Side-chain requirements of a minibinder against Gp37

The chosen site on the Gp37 protein from Betaproteobacteria posed a mixed chemical problem. An exposed strand offered backbone hydrogen bonds, but its side chains alternated between nonpolar groups that favor burial and polar or acidic groups that need water or a suitable partner. A helix and several loops bordered this surface. All structures and outcomes below were computed, so each change in binding is a prediction and not a measurement.

Target sequence: MDIADLHRAIEQQLQGVFPKMEVLTYPDLEGRVSLPLLLIELAEFSDGTQPGNGELSLIARFEARLVMDPTRADAELHIRQLVCRLAAAIHFKTWGQPVGLARIQSVAPDGFKGELEGYLVWCVTFEHELHVGDVEEWPIPELGELSPYDDNRQEPADAYLKPQDL

Starting 76-residue minibinder: MRRRELLDRVAELLAQYLASLGTELVGPPTRDRRPHRHRGETADDAVTFTSDDGRELTVFFDDDRVKRIRLRRRRR

Predicted complex (target, then binder):
Amino acid sequence: MDIADLHRAIEQQLQGVFPKMEVLTYPDLEGRVSLPLLLIELAEFSDGTQPGNGELSLIARFEARLVMDPTRADAELHIRQLVCRLAAAIHFKTWGQPVGLARIQSVAPDGFKGELEGYLVWCVTFEHELHVGDVEEWPIPELGELSPYDDNRQEPADAYLKPQDL
Amino acid sequence: MRRRELLDRVAELLAQYLASLGTELVGPPTRDRRPHRHRGETADDAVTFTSDDGRELTVFFDDDRVKRIRLRRRRR
């Protein structure tokens, strides 16, 4: 499992659901903000259901925030309509990744906004169970394959024998 | 799973996550062996990794189990 692929799949598929909305990850909001906006953040991992086979099981918690201009006509109704569409788009998805089904944990106004203060914000929190460090996907290389001179930092990430391609 | 192996797998996960953001881990992680309490949970240890863009990523664990990994950027 590659966490970057999961995050990208979520963004790409949600962009498809909201084709006219800007979908971003971890933006610097001190600059110009185009509204409405959908923000996707991987916020934390928690302890998963350990299978007992040496794999590390984690629950990844994602937060999807809809951000709108509060001064638009009917903004409160519109954001609630959008968040229902967002929740429906997330419900039970795997995004084509080797993860558990998305389980929505909350759909609510975002109470602590920080950089989003002054905007109308609703948050969908959802979780995926996933496994890290699959031994079969991280084979021990033969001599020379993972030497310092073969480090993928200098080559494209096309070596399926290394865990950084997860 | 032994603690060393657990931390290696978590460090690998965090490196992959940071790479997706165009950043990387810097310096050695910092360990705090004091009991930690967060949202009603306790943990015996915490290990904090730092990225080159100033993020702090904290792993909370007991012995051989990860309890939580905090990825959220700290506010200043």

In the starting model, the binder's first helix lay across target Ile3, Leu42, Phe45, Leu56 and Val132, while its fifth strand paired with the target strand from Ala43 to Asp47. Every mutation was made in the binder, on the best sequence so far, called the working design.

The first design combined L13Q and I69H and was predicted to diminish binding sharply. Binder Leu13 had rested against target Ile3, Phe45 and Val132, and binder Ile69 had both contacted Phe45 and hydrogen-bonded to its backbone. No reliable pose emerged for the variant. Polar groups probably suited this oily patch poorly, though the two effects were not separated.

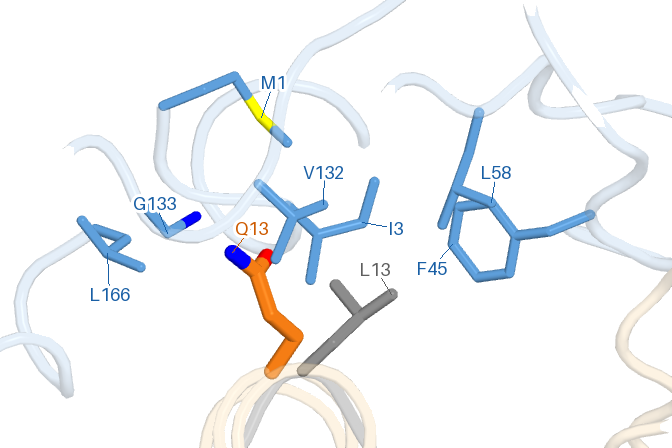
L13Q overlaid on the earlier pose near target Ile3, Phe45 and Val132, with the old side chain gray, the new one orange and target residues blue. Dashes in these pictures mark polar contacts in a single prediction; the text goes by what most predictions agree on, which may be fewer bonds.

R9L alone was predicted to improve binding and became the working design. Binder Arg9 had hydrogen-bonded to the backbone of target Gly54, whereas leucine only grazed Gly54, Leu56, Val132 and Gly133. The pose shifted, moving binder Val66 from target Leu58 to Leu56. An uncharged side chain may have suited this largely nonpolar spot better, even at the cost of a hydrogen bond.

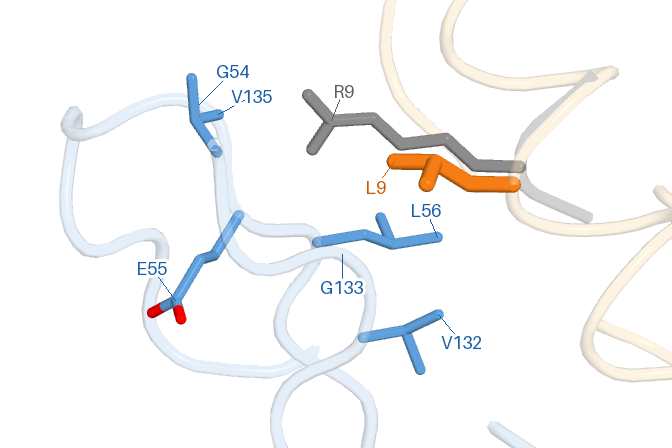
R9L near target Gly54, Leu56, Val132 and Gly133.

With Q16L, R39E and R76Q together, predicted binding was greatly impaired. Binder position 16 exchanged its contact with target Asp2 for glancing ones. Binder Arg39 had formed a salt bridge with target Glu44, albeit close to the like charge of Arg61, while glutamate made no lasting contact. Reversing the charge near an acid plausibly hurt, and a new contact between binder Gln76 and target Phe112 did not compensate.

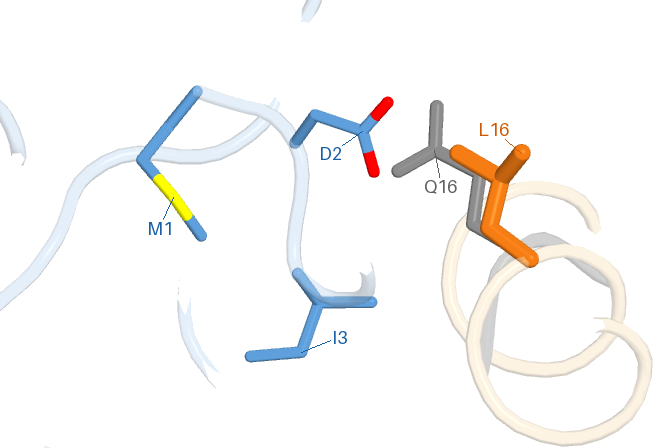
Q16L near target Met1, Asp2 and Ile3.

The pair R4Y and I69L was predicted to diminish binding severely, and no dependable pose was found. Binder Arg4 had made no persistent target contact, whereas Ile69 had lain against target Phe45 and Leu58. Leucine is equally nonpolar but lacks the beta-branching that favors strands, so shape may have mattered, although Tyr4 could also have contributed.

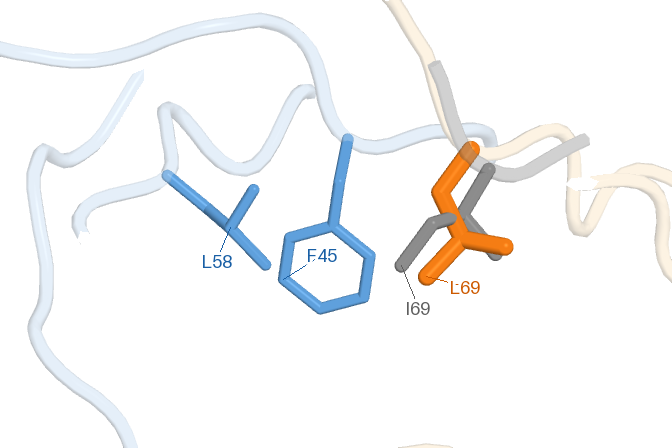
I69L near target Phe45 and Leu58.

Introducing L21M and P29L was predicted to impair binding. Methionine at binder position 21 touched target Tyr26 just as leucine had, and position 29 remained out of contact. The pose moved, but the contacts did not explain the loss.

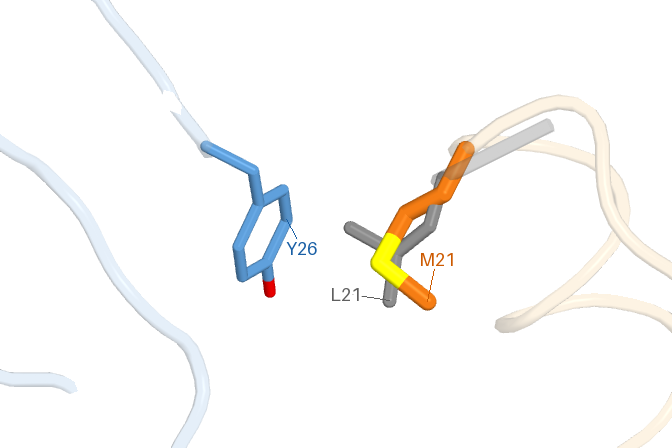
L21M near target Tyr26.

L21A, R65K and I69V were jointly predicted to diminish binding by a wide margin. Binder Ala21 still reached target Tyr26, but Lys65 lost the salt bridge that arginine had made with target Asp47. Binder Val69 kept the backbone bond and contact with target Phe45 yet, being a carbon shorter, no longer met Leu58. Either loss could have mattered.

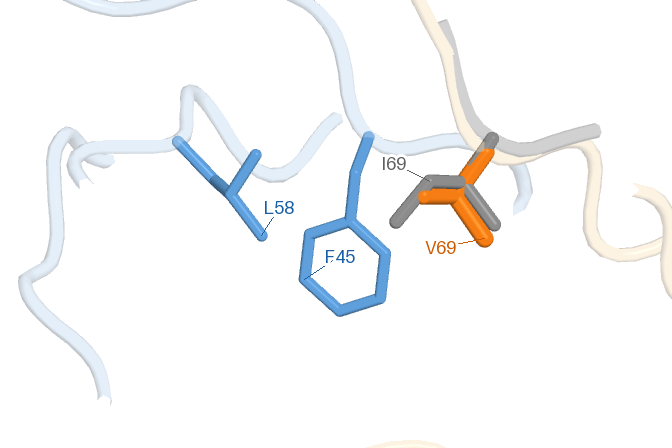
I69V near target Phe45 and Leu58.

For L13I with S20H, predicted binding was essentially unchanged, and the working design stayed as it was. Binder Ile13 preserved the contacts with target Ile3, Phe45 and Val132. Binder Ser20 had touched target Ala4, and histidine added His7, Arg8 and a hydrogen bond to Glu11. Binder Tyr17 also gained a hydrogen bond to target Tyr26, yet these additions brought no net benefit.

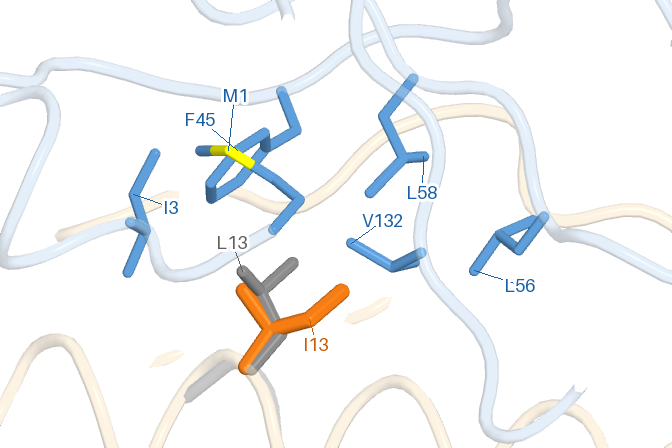
L13I near target Ile3, Phe45 and Val132.

Pairing V10A with L13I was predicted to impair binding strongly. Binder position 10 only brushed target Leu56 before and after, while Ile13 kept the contacts of leucine and added target Leu58. The contacts therefore offered no explanation. Because L13I had been tolerated alongside S20H, the smaller alanine was the likelier cause, perhaps by loosening the binder's own core.

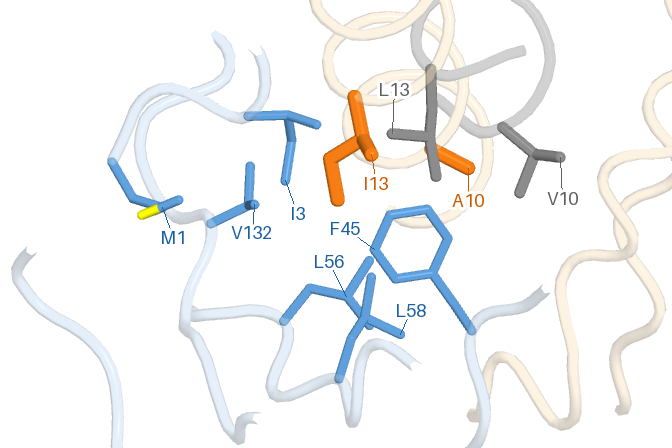
V10A and L13I near target Ile3, Phe45, Leu56 and Leu58.

A design carrying Q16H and Y17K was predicted to diminish binding drastically and gave no trustworthy pose. Binder Gln16 had contacted target Asp2, and Tyr17 had covered target Tyr26 and Leu42. Placing a charge where an aromatic ring had shielded nonpolar surface was a plausible cause, though the histidine was not tested separately.

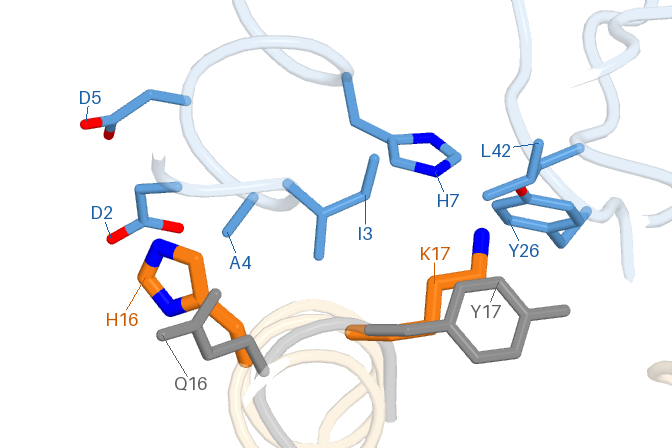
Q16H and Y17K overlaid on the earlier pose near target Asp2, Tyr26 and Leu42.

S20L together with D62L was predicted to boost binding, and both were carried forward. In a shifted pose, binder Leu20 lay against His7 and Arg8 of the target helix, where serine had reached only Ala4. Leucine favors helices and can cover the carbon-rich parts of such polar side chains. Binder position 62 made no lasting contact in either form, but an indirect contribution remained possible.

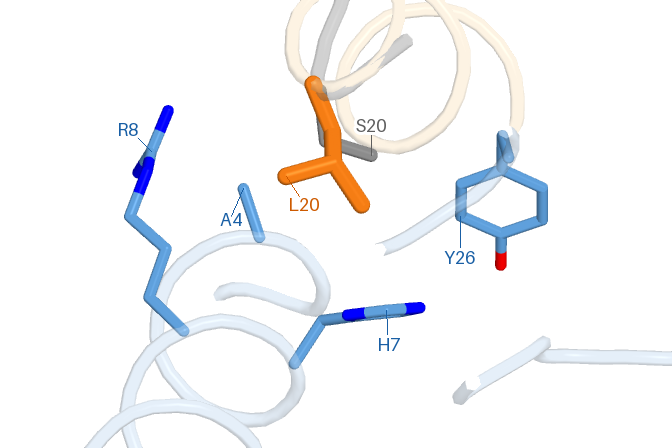
S20L near target Ala4, His7 and Arg8.

On its own, R4P had no appreciable effect on predicted binding and was not adopted. Neither residue engaged the target steadily, and proline was presumably tolerated because it fell near the start of the binder's helix.

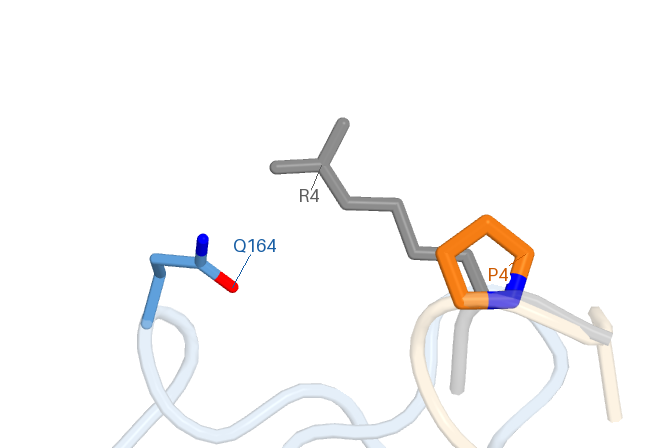
R4P with target Gln164.

The combination of R4P, A15T and L21Y was predicted to improve binding and became the working design. Binder Leu21 had contacted only target Tyr26, whereas tyrosine spread over Thr25, Tyr26, Pro27 and Asp28 and hydrogen-bonded to the Tyr26 backbone. Binder positions 4 and 15 stayed out of contact. With R4P neutral alone, the broad ring and hydroxyl of Tyr21 were the likeliest source of the gain, although A15T was never isolated.

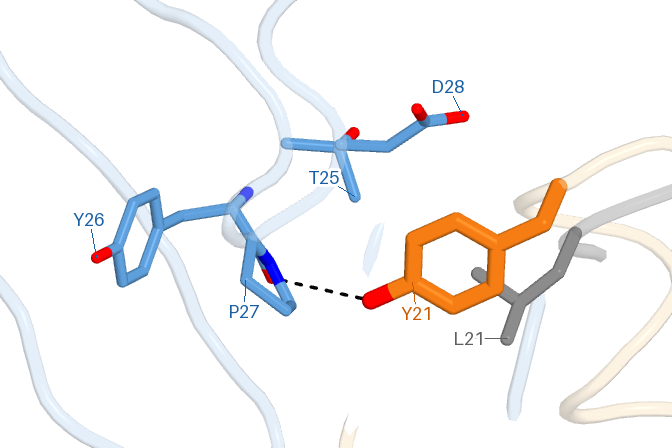
L21Y near target Thr25, Tyr26, Pro27 and Asp28.

L13W, L20F and V66N together were predicted to impair binding severely, leaving no credible pose. Binder Leu13 had sat among target Ile3, Phe45 and Val132, Leu20 against the target helix, and Val66 against target Leu56. The large rings may have crowded the interface, and asparagine put a polar amide where a nonpolar contact had been.

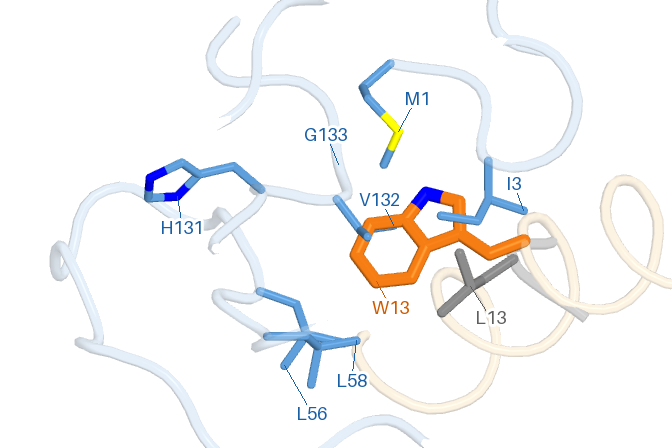
L13W overlaid on the earlier pose near target Ile3, Leu56, Leu58 and Val132.

After Y17R and V66I, predicted binding was greatly diminished. Binder Arg17 kept tyrosine's contact with target Leu42 and added a backbone hydrogen bond there, while Ile66 still touched target Leu56. Binder Arg72 gained a salt bridge to target Glu63 but approached Arg61, and several contacts vanished, including that of binder Leu13 with target Val132. As with lysine earlier, a positive charge at position 17 may have been costly beside nonpolar surface.

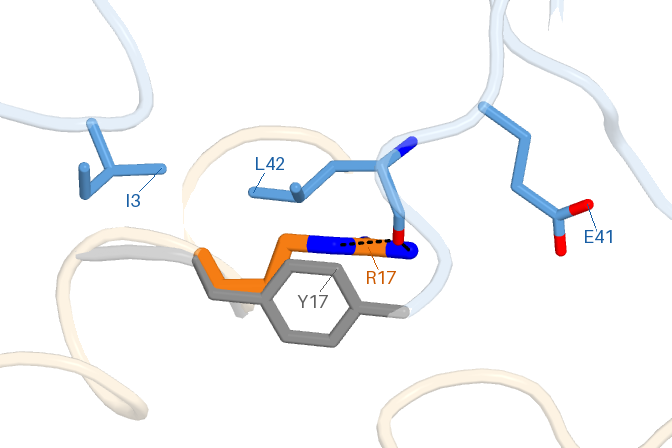
Y17R near target Ile3, Glu41 and Leu42.

The single mutation A43Y left predicted binding about where it was and was not retained. Binder position 43 made no sustained target contact with either side chain. Binder Leu9 lost contact with target Leu56, without evident cost.

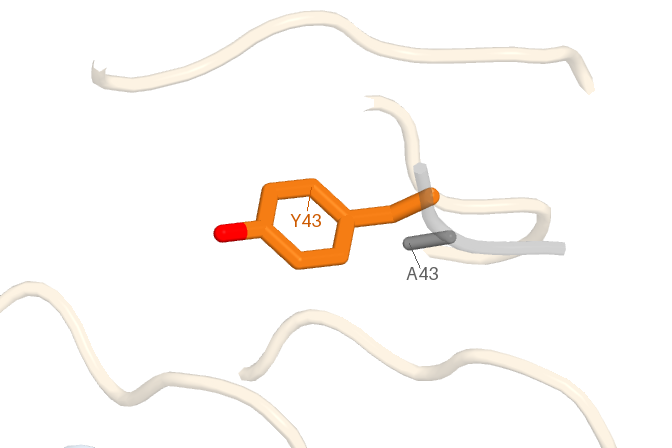
A43Y, with no target residue close enough to be drawn.

H38Y with L57A was predicted to boost binding, and both mutations were kept. Binder His38 had only skimmed target Glu44, whereas the longer tyrosine hydrogen-bonded to it. Binder position 57 stayed out of contact, and Lys67 and Leu71 lost packing against target Asp47 and Glu44, respectively. A hydroxyl donor suits a carboxylate, which may explain the gain, though the mutations were not separated.

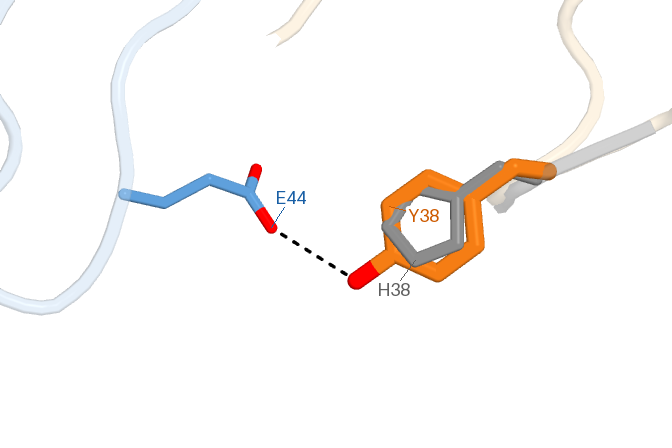
H38Y near target Glu44.

This design was the best overall, carrying R4P, R9L, A15T, S20L, L21Y, H38Y, L57A and D62L. Its interface was modelled with confidence, and it was predicted to bind far better than the starting design.

Final sequence: MRRPELLDLVAELLTQYLALYGTELVGPPTRDRRPHRYRGETADDAVTFTSDDGREATVFFLDDRVKRIRLRRRRR

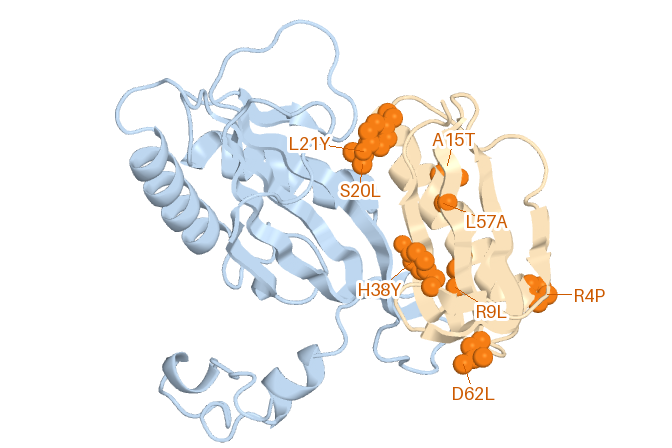
The final complex, with the target pale blue, the binder pale orange and side chains that differ from the start as orange spheres.

Overall, the predictions favored medium-sized aliphatic binder residues over the patch formed by target Ile3, Phase45, Leu56, Leu58 and Val132: leucine at positions 9 and 13, valine at 66, and isoleucine at 69 within the paired strand. Alongside these, they favored Tyr17 over target Leu42, Leu20 against the target helix, and Tyr21 on the loop at target Tyr26. The target's acids suited donors and positive charges, with binder Tyr38, Arg39 and Arg68 meeting Glu44, and Arg65 and Lys67 meeting Asp47. The changes to avoid, inferred from designs with several mutations, were polar or bulky residues at binder position 13, a positive charge at 17, a smaller residue at 10, loss of the arginine salt bridges, and even conservative replacement of Ile69.